Researcher: The target is a cyclophilin-like fold protein from an unclassified Campylobacter.

Target sequence: MRVFKLFFAVILGINLAFGSEMRVEFSCENVRAVAVLGDTSAAKSFYENLPLELNLKDYAGREKIADLPVRLNFAGDPSSDGKVGDLGYFSPWGNLVLYYKPQPYYEGVINLGKFESGFDEIIKCERVLIQKAD

Starting minibinder: DELEEAAEKIRPLFERYAEERGLELEERELQYGDVTAHAFGLFSERGVPFYIAFSEDWAEFGDGSFPIERENVAEEVRENLEELEEEIEEAL

This is the structural model for those sequences.
């Protein structure tokens, strides 16, 4: 009986404490950047479509964008702002956004996550490989 | 063909809303692998209060909340302008 309670508590603790963080790695040549994805539908849809190889291009001197070869499922996701270092999705045109300037709330933009390392270097790349990371 | 016909049919509706509401109409063809979609967006300085992107078999329209996926959507969009108009009004 004590053994069963211990197993139940461990299982419950695993289920409560640790959903896997979805981490992704962006890379070009010797540059590596890591983003942690949020729990939105779009973030999950993006993660499930990896790996991807995409071209980054500058938009308006404020952000990098990349056209996606797939439409993300963003059902139920709210629109968002864009903070420096955020990864976003612009639903009307179906492109990724890497914000290197802040963007106030903009209807149609969905937050996917946030870079935790390598952001300043990765936005200088022209073509990136995006993979699931541990 | 059906995608292009649907786009031509609904463009005047979007042009009207853009003019009447002081919004900017933008259009794109989007490519998702082998699937081509057409998109209309009504842009403001605060975002895109309404858009539609559609192919033969899906559409999504936009207050940014959710997509609609079902068969014959391009034909449905083309034939149901009053319903599209109601969605635009509700979003704007």

Modeller: All structures and binding effects here are model predictions, so experiments might show something different.

Researcher: The first mutant changes binder valine 48 to methionine. This loop valine rests against target Phe90 and Pro92, with a backbone hydrogen bond to Glu107. Is the mutant a stronger binder than its parent?

Modeller: No, it is predicted to be weaker. Methionine keeps those contacts and reaches target Trp93, but binder Phe43 loses target Phe90, and binder Ser44 loses its hydrogen bond to target Tyr106. The longer side chain may crowd its neighbours.

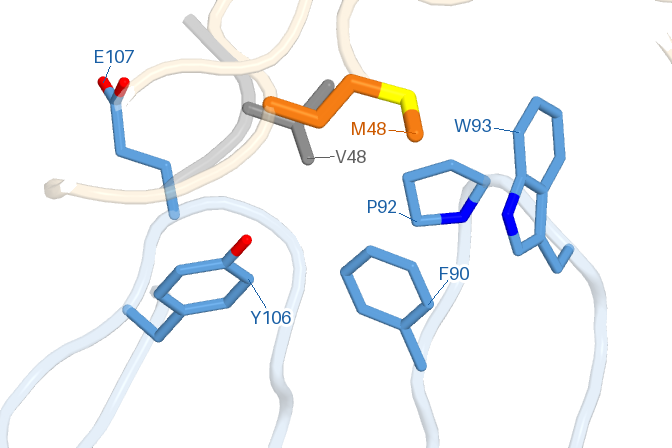
Valine 48 to methionine, with the old side chain gray, the new one orange, and target Phe90, Pro92, Trp93, Tyr106 and Glu107 blue. Throughout, dashed lines are the polar contacts of just the one model drawn; the text goes by what most predictions agree on, which may be fewer bonds.

Researcher: In the binder's first strand, Glu26 lies against target Trp93. Where does glutamate 26 to phenylalanine stand?

Modeller: Far behind the parent in predicted binding. No reliable bound arrangement emerges; perhaps a rigid ring fits poorly here.

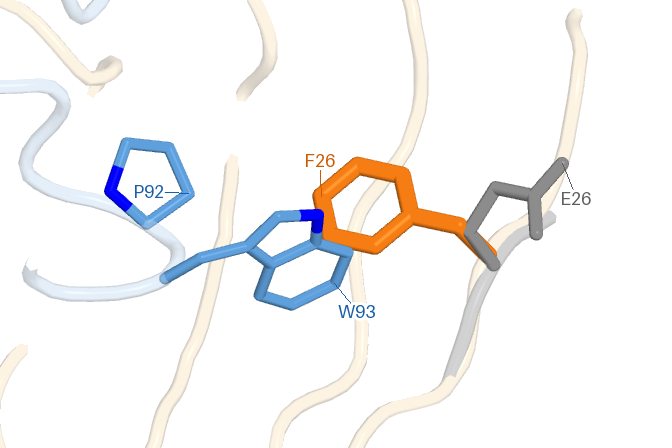
Glutamate 26 to phenylalanine, overlaid on the parent's pose beside target Pro92 and Trp93.

Researcher: Binder Gly41, in the second strand, only grazes target Trp93. What would you anticipate from glycine 41 to phenylalanine?

Modeller: A large predicted decline, with no dependable placement on the target. The space beside the tryptophan is probably too small for a ring.

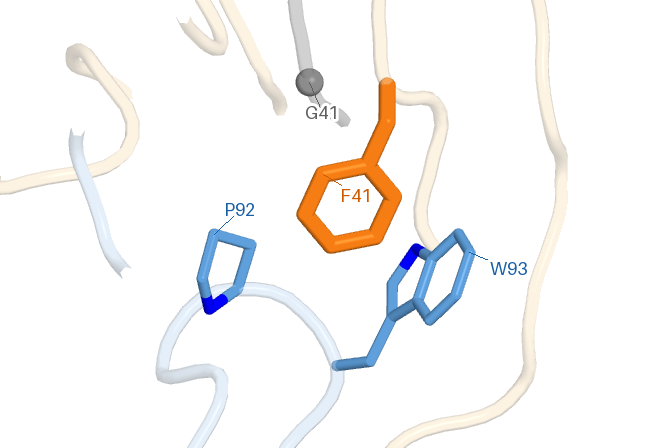
Glycine 41 to phenylalanine, with target Pro92 and Trp93.

Researcher: Binder Leu25, in the first strand, has no lasting target contact. Would leucine 25 to alanine beat the parent?

Modeller: Probably not; it is expected to fall far short, and its docking is uncertain. Contacts don't explain this, though leucine may support the binder's own fold.

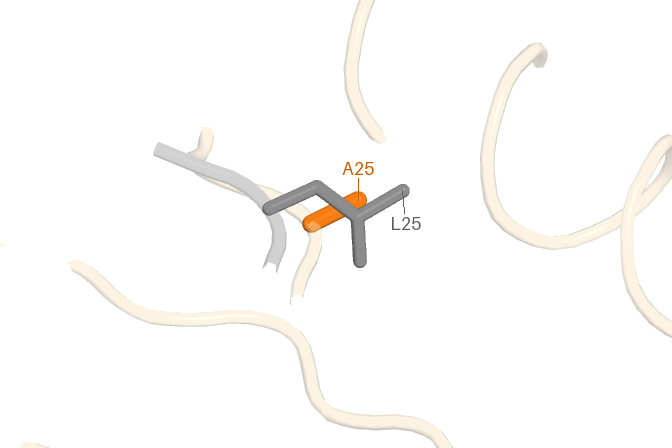
Leucine 25 to alanine, overlaid on the parent's pose, with no target residue nearby.

Researcher: Pro12, in the binder's first helix, also lacks a lasting target contact. Is proline 12 to alanine an upgrade or a downgrade?

Modeller: A predicted upgrade, and this mutant becomes the parent. Alanine doesn't engage the target either. It may steady the helix by restoring the backbone hydrogen bond donor that proline lacks.

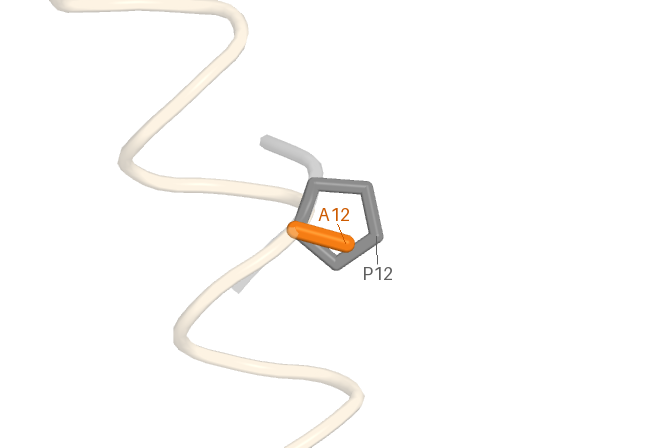
Proline 12 to alanine, with no target residue nearby.

Researcher: Binder Phe43, in the second strand, presses against target Phe90 and Trp93. Does phenylalanine 43 to glycine give a stronger binder?

Modeller: No, the prediction is much weaker binding, without a convincing complex. Removing the ring probably empties a hydrophobic site and may loosen the strand.

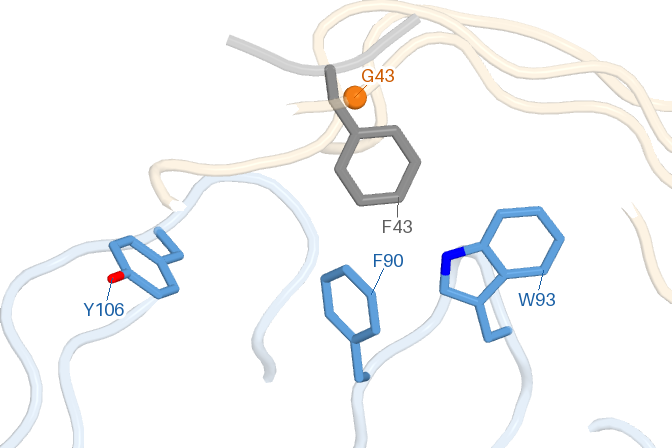
Phenylalanine 43 to glycine, with target Phe90, Trp93 and Tyr106.

Researcher: In this parent, binder loop residue Pro67 makes no consistent target contact. Where does proline 67 to tyrosine stand?

Modeller: About level in the predictions, so proline stays. Tyrosine finds no regular partner either, and a new contact between binder Glu60 and target Phe74 brings no evident benefit.

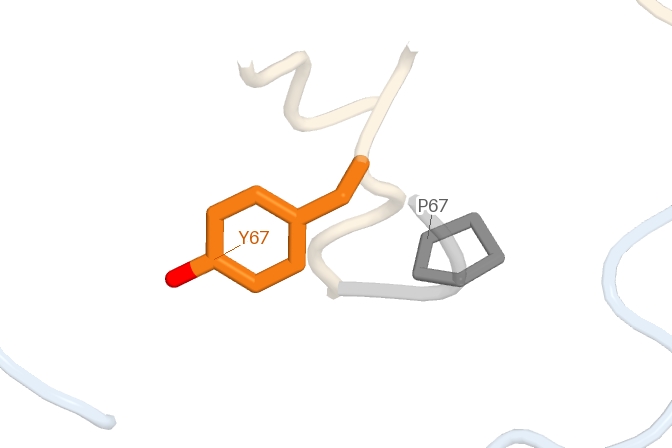
Proline 67 to tyrosine, with the parent overlaid on the mutant's pose and no target residue nearby.

Researcher: Binder Arg28, in the first strand, leans on target Trp93. What would you expect from arginine 28 to valine?

Modeller: A steep computed decline, leaving the binding mode unresolved. Arginine can lay its long chain and positive charge over an aromatic ring, which valine cannot imitate; that may be the loss.

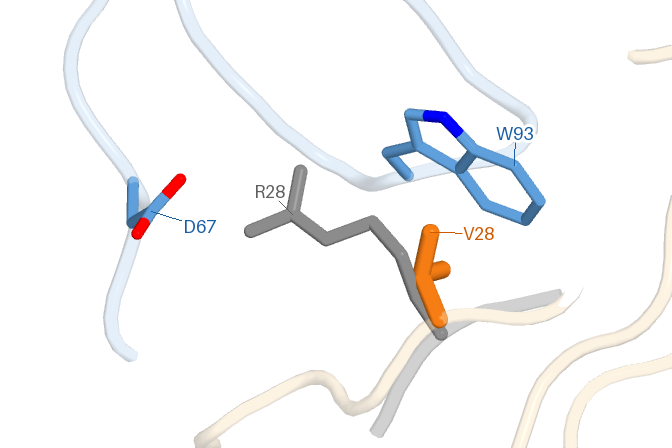
Arginine 28 to valine, overlaid on the parent's pose beside target Asp67 and Trp93.

Researcher: Back at binder Gly41, which just brushes target Trp93, would glycine 41 to alanine beat the parent?

Modeller: Most likely, yes, by prediction, and it is carried forward. Alanine now nestles against that tryptophan. Binder Phe66 also gains target Asn73, while binder Ser44 loses its bond to target Tyr106. A methyl group seems to fill a gap too tight for phenylalanine.

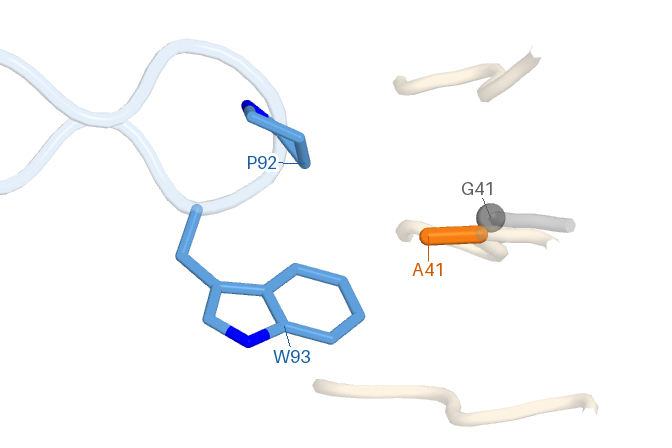
Glycine 41 to alanine, with target Pro92 and Trp93.

Researcher: Binder Val48 still meets target Phe90, Pro92 and the Glu107 backbone. Is valine 48 to glutamate an upgrade or a downgrade?

Modeller: A severe predicted downgrade, with no trustworthy docking. Burying a negative charge near target Glu107 is probably costly. Taken with methionine, this suggests a compact, nonpolar site.

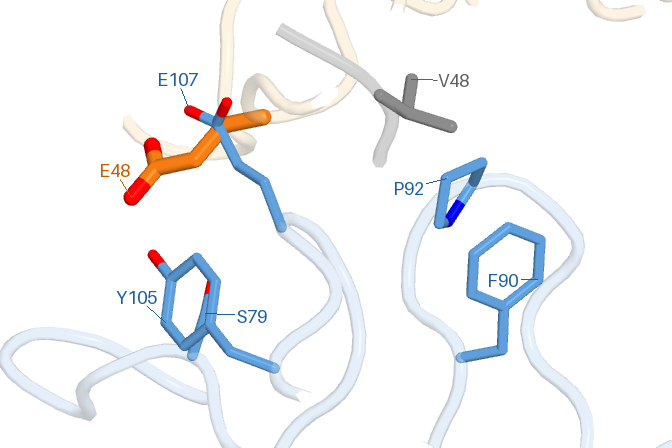
Valine 48 to glutamate, overlaid on the parent's pose near target Phe90, Pro92 and Glu107.

Researcher: Next, tyrosine 32 to glutamine comes with phenylalanine 43 to tyrosine. Binder Tyr32, in the first strand, contacts target Pro69, Val70 and Arg71, hydrogen bonding to the arginine; binder Phe43 contacts target Phe90 and Trp93. Is this mutant stronger?

Modeller: No, far weaker as modelled, with no settled placement. Glutamine may sacrifice ring packing, or the added hydroxyl may disturb a hydrophobic site. Neither replacement can be blamed alone.

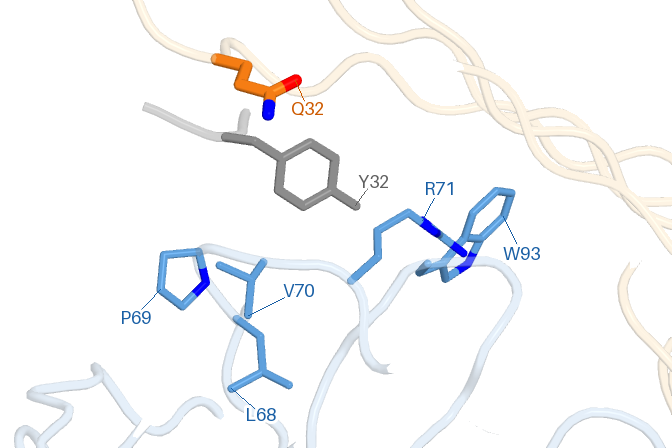
Tyrosine 32 to glutamine, overlaid on the parent's pose near target Pro69, Val70 and Arg71.

Researcher: Binder loop residue Phe66 touches target Asn73. Where does phenylalanine 66 to valine stand?

Modeller: Predicted to be roughly level, so the parent stays. Valine keeps the contact, suggesting that a ring is unnecessary.

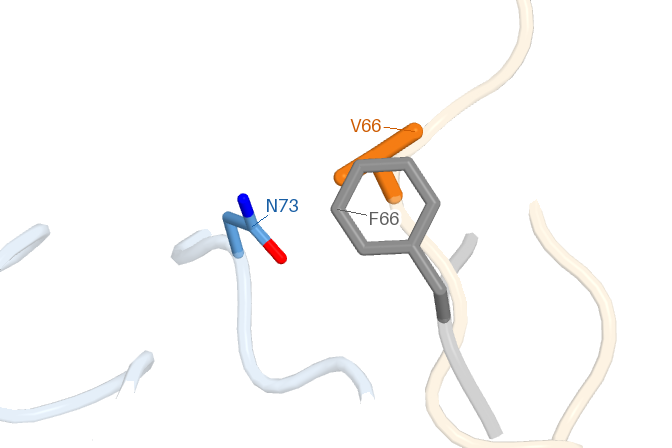
Phenylalanine 66 to valine beside target Asn73, with the parent overlaid on the mutant's pose.

Researcher: What would you anticipate from glutamate 27 to serine with valine 77 to isoleucine? Binder Glu27, in the first strand, skims target Trp93; binder Val77, in the second helix, has no persistent target contact.

Modeller: A predicted improvement, and both enter the parent. Contacts are essentially unchanged and don't explain it. The binder's own packing or charge balance might benefit, but the two contributions can't be separated.

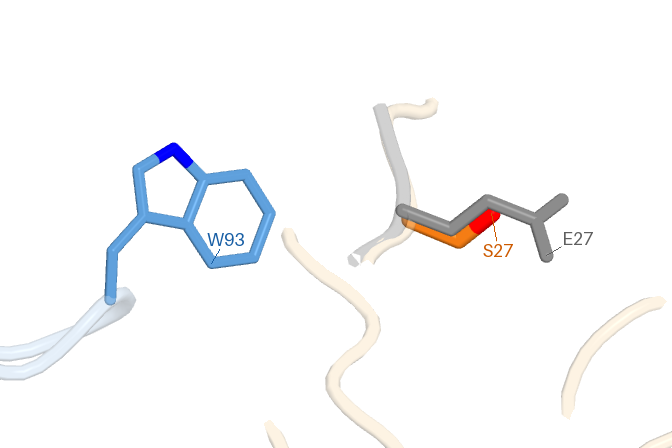
Glutamate 27 to serine, with target Trp93.

Researcher: Binder Phe66 now only grazes target Asn73. Would phenylalanine 66 to tyrosine beat this parent?

Modeller: Probably not; they are predicted to be about even, and phenylalanine stays. Tyrosine's contact is equally faint, consistent with a tolerant position at the rim.

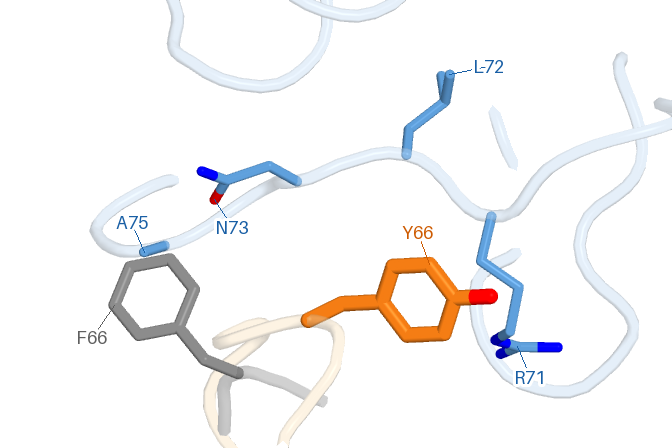
Phenylalanine 66 to tyrosine, with target Arg71, Leu72, Asn73 and Ala75.

Researcher: Is phenylalanine 43 to isoleucine, replacing the binder's ring against target Phe90 and Trp93, an upgrade or a downgrade?

Modeller: A large computed downgrade. Isoleucine loses both contacts and merely brushes target Tyr106, although binder Glu60 gains target Phe74. Hydrophobicity alone seems insufficient without the ring's reach and flat shape.

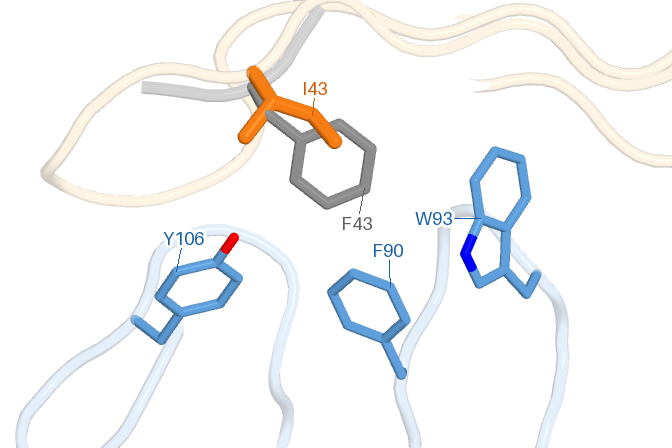
Phenylalanine 43 to isoleucine, with target Phe90, Trp93 and Tyr106.

Researcher: Consider glutamate 26 to serine with tyrosine 32 to phenylalanine. The binder's glutamate meets target Trp93, while its tyrosine spans target Pro69 to Arg71 and hydrogen bonds to the latter. Is this mutant stronger?

Modeller: No, it is predicted to be much weaker. The binder shifts, with serine still against target Trp93. Phenylalanine retains target Val70 and Arg71 but loses Pro69 and the hydrogen bond, and binder Glu60 no longer packs against that arginine. The missing hydroxyl is a plausible cause, but serine may contribute.

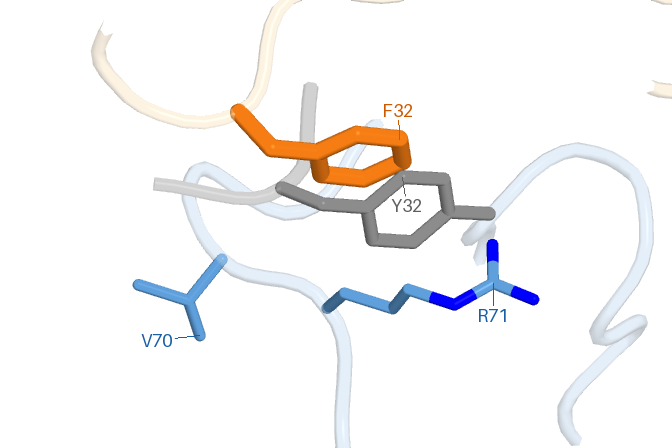
Tyrosine 32 to phenylalanine beside target Val70 and Arg71, with the parent overlaid on the mutant's pose.

Researcher: Binder Arg28 still lies against target Trp93. Where does arginine 28 to tyrosine stand?

Modeller: Far behind the parent by prediction, with no credible bound arrangement. Since valine also fares badly, arginine's flexible reach or charge probably matters.

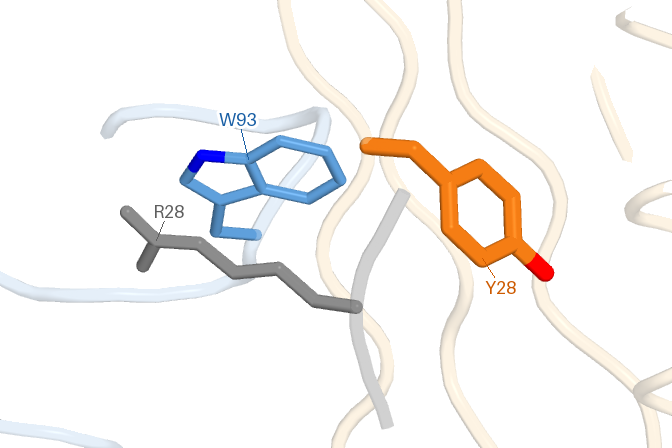
Arginine 28 to tyrosine, overlaid on the parent's pose beside target Trp93.

Researcher: Which design is best overall?

Modeller: The one combining proline 12 to alanine, glutamate 27 to serine, glycine 41 to alanine and valine 77 to isoleucine. It is predicted to bind far better than the start, with a confidently modelled interface.

Final sequence: DELEEAAEKIRALFERYAEERGLELESRELQYGDVTAHAFALFSERGVPFYIAFSEDWAEFGDGSFPIERENVAEEIRENLEELEEEIEEAL

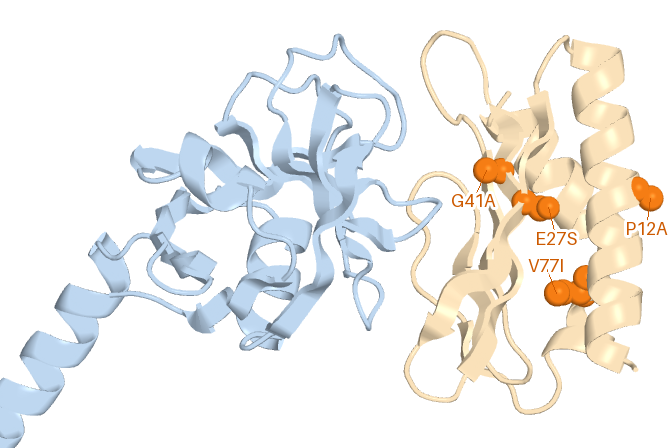
The final complex, with the target pale blue, the binder pale orange and side chains that differ from the start as orange spheres.

Researcher: What does this target want from a binder?

Modeller: The predictions favor a close fit around target Trp93, supplied by binder Glu26, Arg28, Leu30, Ala39, Ala41 and Phe43. Among the residues tried, they prefer arginine at 28, a small methyl group at 41 and a phenyl ring at 43. Alongside, compact binder Val48 covers target Phe90 and Pro92, binder Tyr51 meets target Ser91 and Pro92, and the backbones of binder Arg46 and Val48 hydrogen bond to target Glu107.

A second patch centres on target Arg71, held by the binder through Tyr32's ring and hydrogen bond, Trp58's packing and Glu60's salt bridge.

Within the binder, the predictions also favor alanine over proline at 12 and keeping Leu25, while the replacements at 66 and 67 matter little. They argue against phenylalanine at 26 or 41, extra length or negative charge at 48, and giving up Arg28 or Phe43.